Researcher: The target is the mobilization protein MobC from Motilibacter, possibly just one domain of it: MDEASGPAEQGSRAGESPAVGRHREHQFPGRPHRVHARFTVEEWVELTQAAERAGLTPTGYVAASAMATARGTTPPVGSVARDALGELMDARRALTAFATNVNQAAKVLNSGGEAPEWLARAAGLSGQAVRRIDKATIELMRKMP

The starting design is a 69-residue minibinder: MIDRARELVEEIDQPLRRLWSEVKEEFRQEARRGGSSDDRRERFYRMLTESRRQLRATLKRLYERLRRL

In silico complex, binder last:
Amino acid sequence: MDEASGPAEQGSRAGESPAVGRHREHQFPGRPHRVHARFTVEEWVELTQAAERAGLTPTGYVAASAMATARGTTPPVGSVARDALGELMDARRALTAFATNVNQAAKVLNSGGEAPEWLARAAGLSGQAVRRIDKATIELMRKMP
Amino acid sequence: MIDRARELVEEIDQPLRRLWSEVKEEFRQEARRGGSSDDRRERFYRMLTESRRQLRATLKRLYERLRRL
Repeated sequence: MDEASGPAEQGSRAGESPAVGRHREHQFPGRPHRVHARFTVEEWVELTQAAERAGLTPTGYVAASAMATARGTTPPVGSVARDALGELMDARRALTAFATNVNQAAKVLNSGGEAPEWLARAAGLSGQAVRRIDKATIELMRKMP
Repeated sequence: MIDRARELVEEIDQPLRRLWSEVKEEFRQEARRGGSSDDRRERFYRMLTESRRQLRATLKRLYERLRRL
């Protein structure tokens, strides 16, 4: 009985760091076939804006979109949008951490009868902010396929 | 798109900014009257002020990402 321990001898440290390079790069240097397509000025503006939102060149966007359509899969949508979702989640985390610190201060000061009223206001505003972030997150997700 | 991103970030930051102005003024008024503030209250205020600064840095990054949409 042989243990296929092929993943155990992996000592490469370079293979997992370059996630950035893999997405922006044409992973398809072996695409030998070309399609000639022409666009009006207005179409070109719309295409380049969509490609930018997806983090792709116009040529890359055309290829990915055509293949998504041919495969019946989701077209390329913004890595810009996914970055924005990440920042929304980071903002939510920061607001939650701030609220936790506020509640901690209030608990400590209340045990001594000293908690200022502005701590409760800060906690309330933080809760409102989290709800607003959650609303924005849902709205952004609806714009993504 | 910039206006929508700015509106979201301001909806979150402006109320906290206004509150912090009021709290800061309360500490100033207390000092002018010759009173002293509770040392524990002041330490928590300073800690929360730093925590708020970190939150604002995050909101700035959020604005930068949202305005690109």

How does it sit?

Modeller: Two binder helices lie against a largely helical surface. The first follows the target from W118 to A136, and the second runs from L109 back to V80. The interface is mostly nonpolar, with salt bridges to the target's E87, R121 and R132. All structures and binding effects here are computed, not measured.

Researcher: On the binder, L16 touches the target's L125 and V23 its W118. Are L16->R and V23->E likely to hurt the interaction?

Modeller: Yes, the predicted loss is large. E23 stays on W118 and forms a salt bridge with R121, but R16 finds no stable partner. Charges probably suit this nonpolar patch poorly.

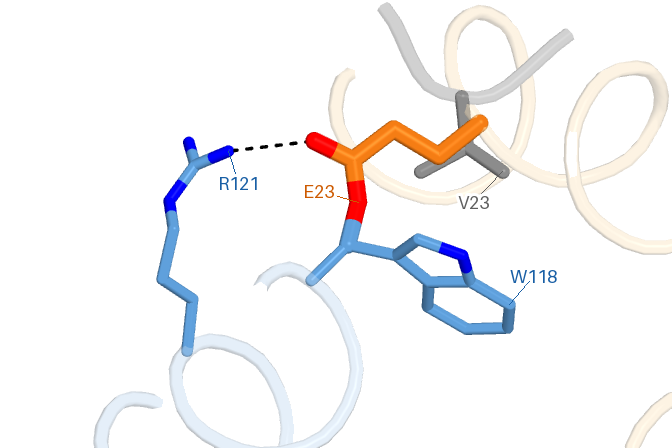
V23->E beside the target's W118 and R121, with the old side chain gray, the new one orange and target residues blue. Each close-up shows one of several predicted models, with close polar atoms joined by dashes; the description keeps to bonds found in a majority of the models.

Researcher: Our L19 contacts the target's W118, R121, A122 and L125, and E22 pairs with R121. Do L19->F and E22->L give better affinity than the reference, still the starting design?

Modeller: No, predicted affinity is poorer. F19 reaches F98 and V102, L22 cannot keep the salt bridge, and the binder shifts, also breaking its E11 bridge to R132. The extra nonpolar contact seemingly fails to compensate.

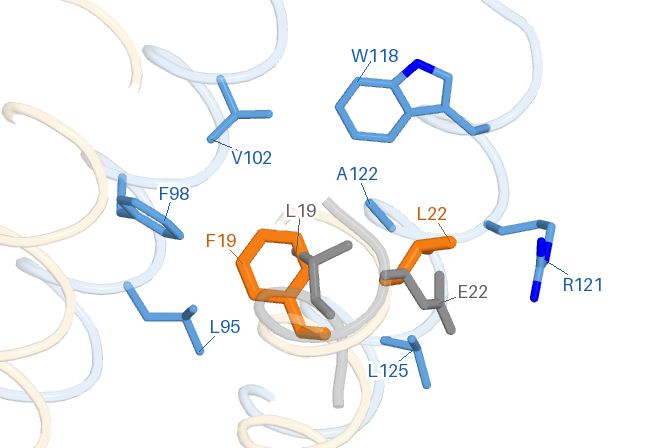
L19->F and E22->L near the target's F98, V102 and R121, with the old binder laid onto the new pose.

Researcher: Our L62 rests on the target's E87 and L88, while L66 grazes A84. Does the mutant with L62->M and L66->Y hold on as well?

Modeller: No, it is predicted to hold far less well. M62 keeps the same partners and Y66 only brushes the target, so the contacts leave the size of the loss unexplained.

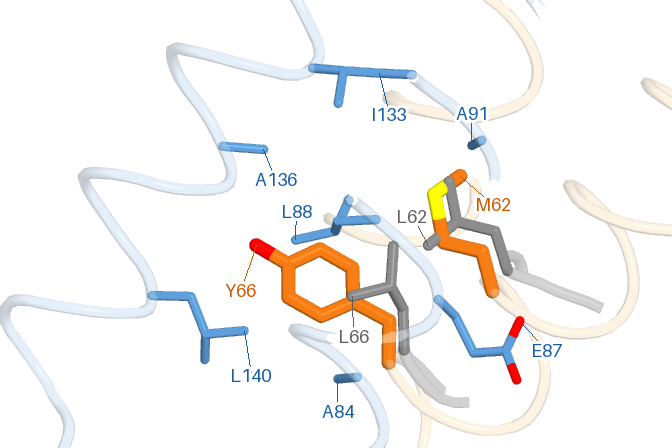
L62->M and L66->Y near the target's A84, E87 and L88.

Researcher: Our loop residue D38 lies near the target's like-charged E114, and L59 skims A91. Would D38->E with L59->A hurt?

Modeller: Yes, severely in the prediction, which settles on no reliable pose. Glutamate retains the negative charge and alanine may remove support between the binder's helices, but there are no contacts to check that against.

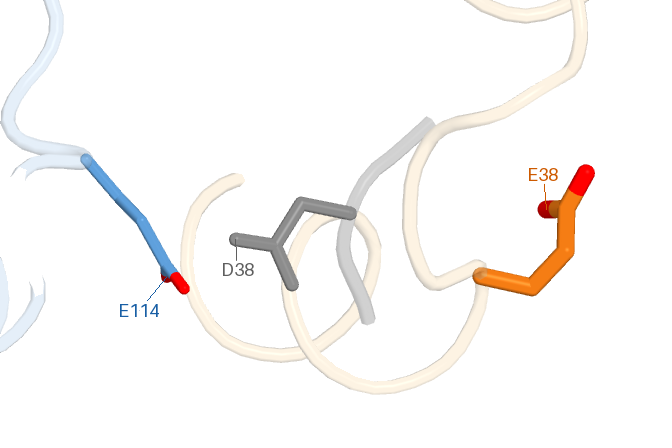
D38->E and the target's E114, with the mutant laid onto the earlier design's pose.

Researcher: Our R40 leans on the target's L109, and S51 hydrogen-bonds to N101. Do R40->A and S51->T improve affinity?

Modeller: No, computed affinity is much poorer. A40 hardly reaches the target. T51 keeps the hydrogen bond and meets F98, while our L48 loses N101 and V102, so the added methyl may disturb nearby packing.

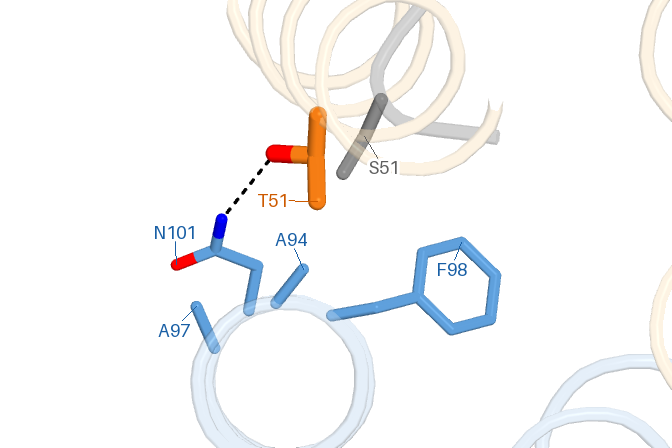
S51->T beside the target's F98 and N101.

Researcher: Our L48 contacts the target's N101, V102 and W118. With L48->W, plus L62->Y over E87 and L88, does the binder hold on as well?

Modeller: No, the modelled hold is weaker. W48 meets F98 and V102, Y62 meets A84 and L88, and the pose shifts, costing S51 its hydrogen bond. The rings may be too bulky for these leucine sites.

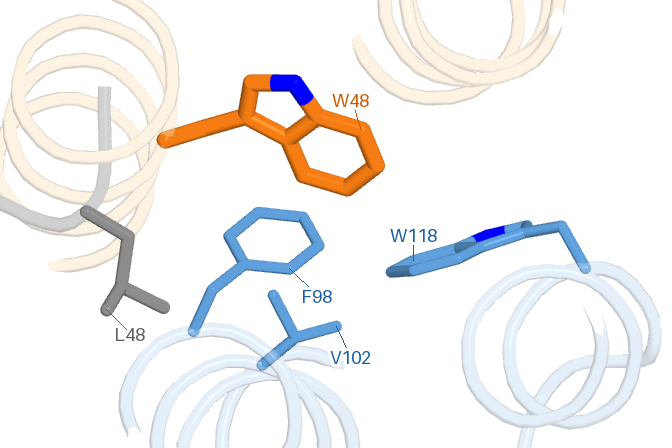
L48->W among the target's F98, V102 and W118, with the old binder laid onto the new pose.

Researcher: Is D38->S, near the target's E114, likely to hurt when combined with R40->A at L109?

Modeller: No, the predicted interaction stays about the same, and the reference stands. S38 hydrogen-bonds to E114, and our R41 takes over on L109. This casts suspicion on S51->T in the earlier pairing, although serine could be masking a cost of R40->A.

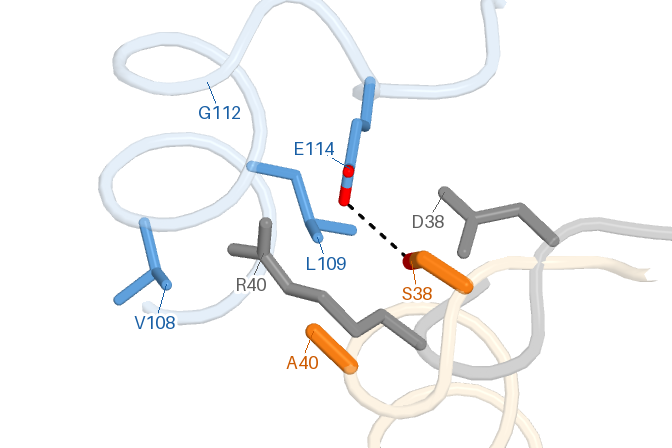
D38->S and R40->A beside the target's L109 and E114.

Researcher: Take our L19, on the target's W118 to L125 stretch, and L62, on E87 and L88. Do L19->T and L62->H raise affinity?

Modeller: No, predicted affinity falls sharply. T19 loses W118 and R121. H62 hydrogen-bonds to E87 but leaves L88, and our R61 loses its salt bridge. Polar side chains probably cover these sites less well than leucine.

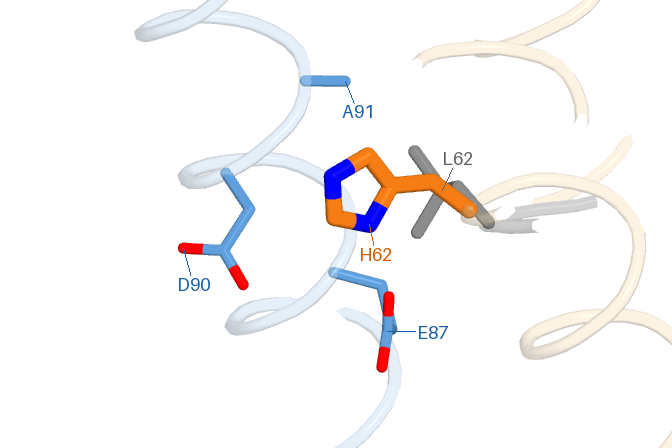
L62->H near the target's E87, D90 and A91, with the old binder laid onto the new pose.

Researcher: Our W20 touches the target's W118, while Y45 has no consistent contact. Does the mutant with W20->F and Y45->V hold on as well?

Modeller: No, its computed hold is far weaker. Neither new residue engages steadily, the pose moves, and our L48 loses N101 and W118. The original large rings may brace this region.

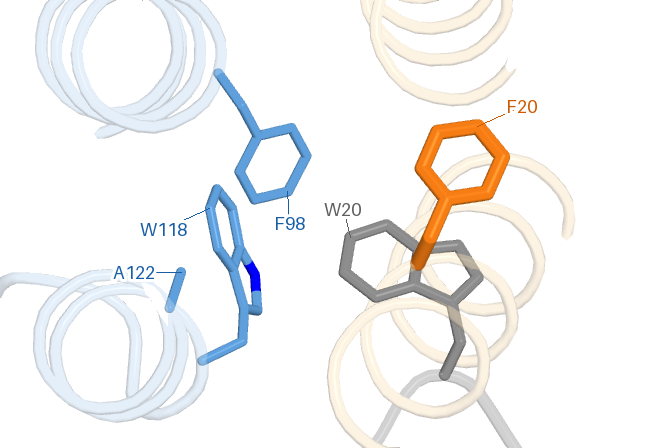
W20->F near the target's F98, W118 and A122.

Researcher: Our R61 forms a salt bridge with the target's E87. Would R61->K hurt, together with D38->S near E114?

Modeller: No, it is predicted to help, and this mutant becomes the reference. K61 only grazes E87 and S38 has no steady partner here, but our L16 gains F98 and R41 gains L109. Relieving repulsion from E114 may contribute, though neither substitution is isolated.

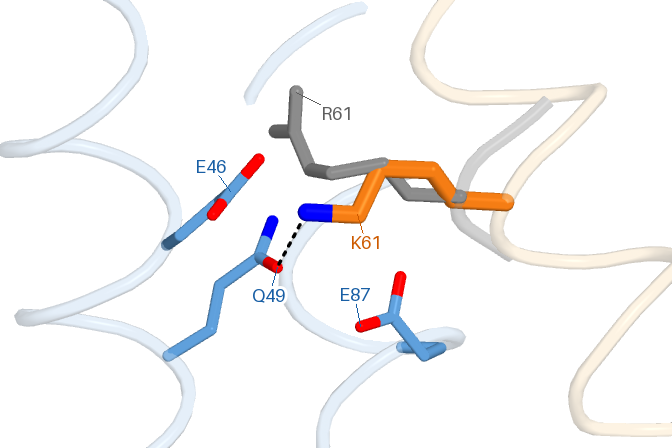
R61->K near the target's E87.

Researcher: In this reference, L8 contacts the target's R132 and A136, and R41 contacts L109. Do L8->V and R41->V give better affinity?

Modeller: No, far poorer by prediction. V8 keeps R132 but loses A136, and V41 has no lasting contact. Valine appears to lack the reach.

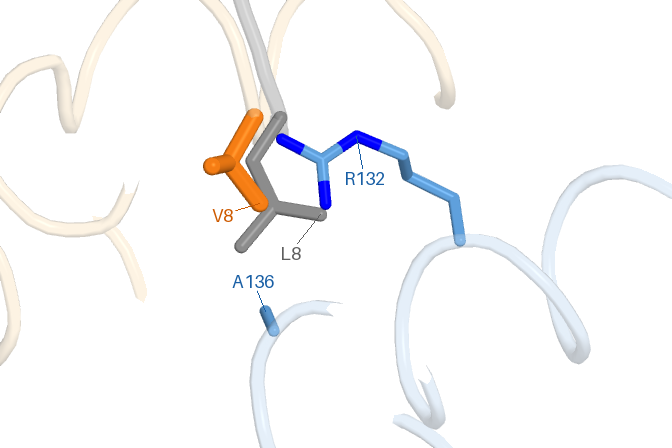
L8->V beside the target's R132 and A136, with the old binder laid onto the new pose.

Researcher: Our W20 now touches the target's F98 and W118, and L62 still covers E87 and L88. Does the binder hold on as well with W20->F and L62->Y?

Modeller: No, it is expected to hold less well. F20 loses W118, and Y62 trades E87 for A84. As in the previous Y62 mutant, our S51 loses N101 and T58 loses A94, suggesting that tyrosine displaces the second helix.

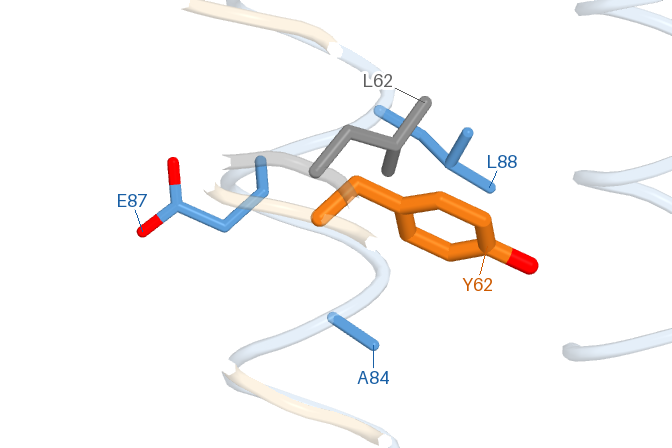
L62->Y near the target's A84, E87 and L88, with the old binder laid onto the new pose.

Researcher: Our I12 sits against the target's L95, A129 and I133, and R65 against A84 and E87. Are I12->D and R65->A likely to hurt?

Modeller: Yes, the modelled damage is large. A65 keeps its partners. D12 makes a salt bridge with R132 but abandons the nonpolar cluster, and our P15 and L16 lose L125. That exchange is the likelier cause.

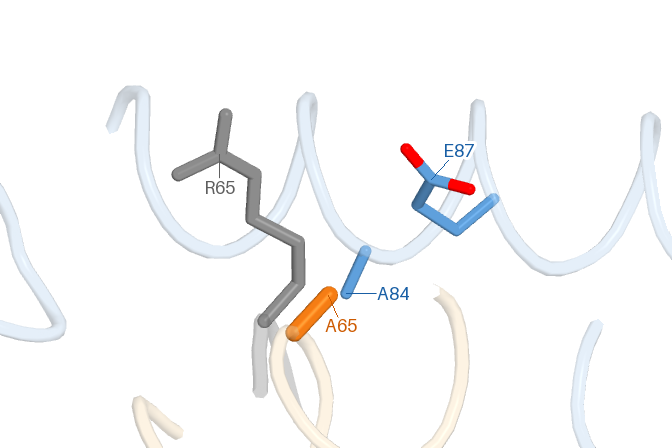
R65->A beside the target's A84 and E87, with the old binder laid onto the new pose.

Researcher: Our R4 lies near the target's like-charged K143, and L55 contacts A94, L95 and F98. Do R4->Y and L55->V improve affinity?

Modeller: Yes, predicted affinity is better, and both carry forward into the new reference. Y4 hydrogen-bonds to E139, V55 keeps leucine's partners, and our R40 gains a salt bridge with E114. Swapping repulsion for a hydrogen bond plausibly helps, but valine may contribute too.

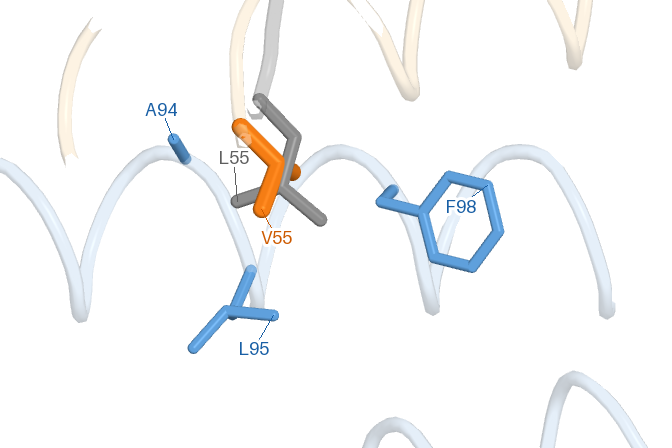
L55->V against the target's A94, L95 and F98.

Researcher: Our P15 touches the target's L125, and S38 now hydrogen-bonds to E114. Does the mutant with P15->A and S38->A hold on as well?

Modeller: No, the predicted hold is much weaker. A15 still touches L125, but A38 cannot make the side-chain hydrogen bond. Our L8 loses A136 and I12 loses L95, so proline may help position the first helix.

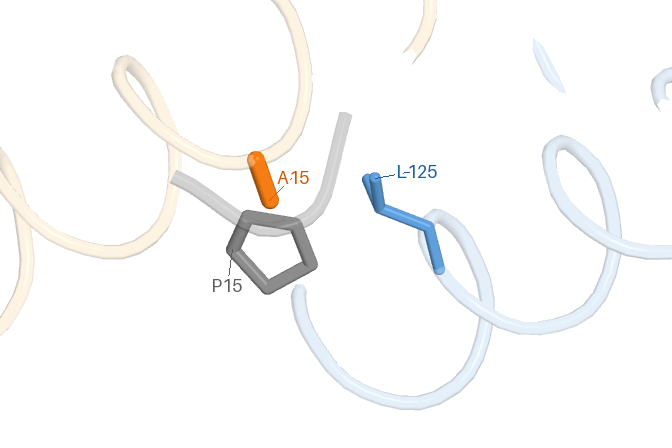
P15->A beside the target's L125.

Researcher: Our R52 lies on the target's F98, and L69 on V80 and A81. Would R52->Y with L69->A hurt?

Modeller: Yes, the computed interaction weakens. Y52 stays on F98 while our L16 loses it, and A69 scarcely reaches V80. Shortening the terminal side chain may loosen that end.

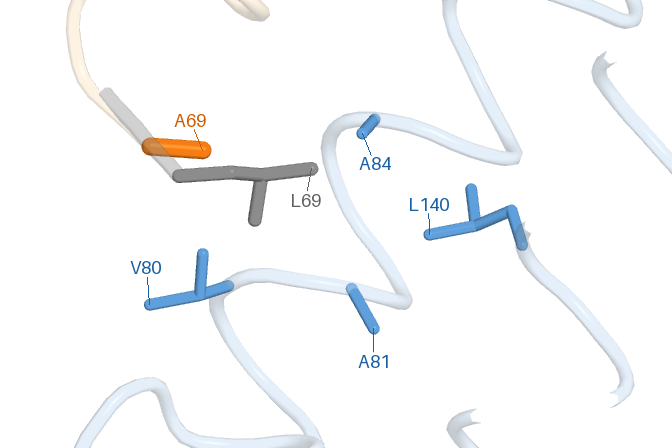
L69->A near the target's V80 and A81.

Researcher: Our V55 contacts the target's A94, L95 and F98, and R68 skims V80. Do V55->I and R68->K give better affinity?

Modeller: No, predicted affinity is far poorer. Both keep their partners, but our L16 and R52 lose F98. Isoleucine's shape may fit badly here, though these modest changes hardly explain so large a drop.

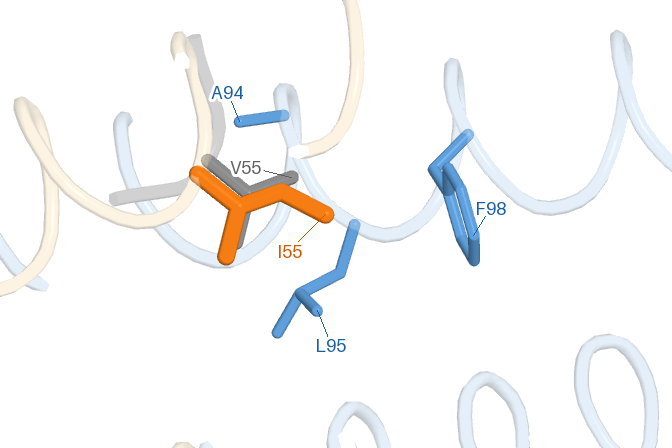
V55->I against the target's A94, L95 and F98.

Researcher: With P15->V at the target's L125, and E22->A where our glutamate pairs with R121, does the binder hold on as well?

Modeller: No, far less well in the model. V15 adds Q128 and A129, but our I12 loses L95 and A129, and A22 gives up the salt bridge. Both a resettled helix and the missing charge pair could contribute.

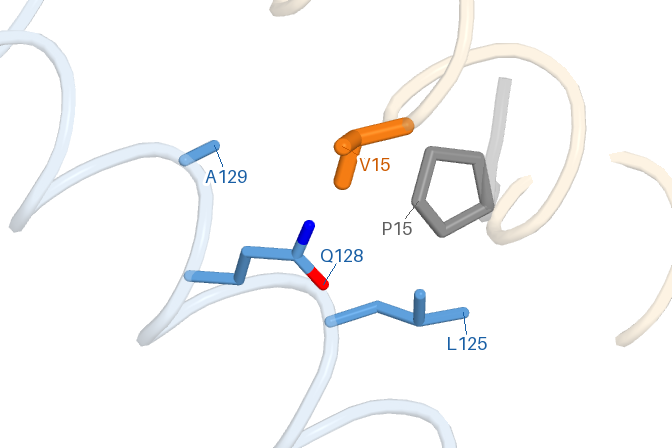
P15->V beside the target's L125, Q128 and A129.

Researcher: Which design comes out best overall?

Modeller: The one carrying R4->Y, D38->S, L55->V and R61->K, which is predicted to bind far better than the start, with a confidently modelled interface: MIDYARELVEEIDQPLRRLWSEVKEEFRQEARRGGSSSDRRERFYRMLTESRRQVRATLKKLYERLRRL

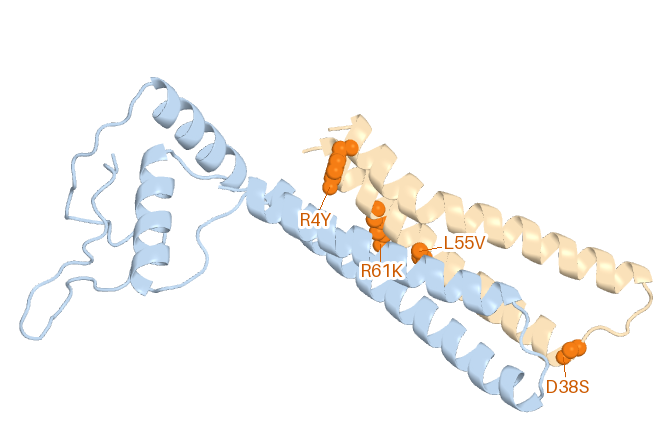
The final complex, with the target pale blue, the binder pale orange and side chains that differ from the start as orange spheres.

Researcher: What does this target want from a binder?

Modeller: The predictions favor a continuous nonpolar face. On the binder's first helix, L8, I12, P15, L16, L19, W20 and V23 cover the target's L95, F98 and W118 to A136. On the second, F44, L48, V55, L62 and L69 follow the surface from L109 to V80, with leucine preferred at 48 and 62.

Around that face, they favor acidic E11 and E22 opposite the target's R132 and R121, and neutral hydrogen-bonding Y4, S38 and S51 opposite E139, E114 and N101.

They disfavor like charges at the edges, polar replacements within the face, aromatic rings at 19, 48 or 62, and shorter side chains at 8 or 69. Substitutions always came in pairs, so each preference is an inference, but a new salt bridge repeatedly fails to rescue predicted binding when nonpolar contact is lost.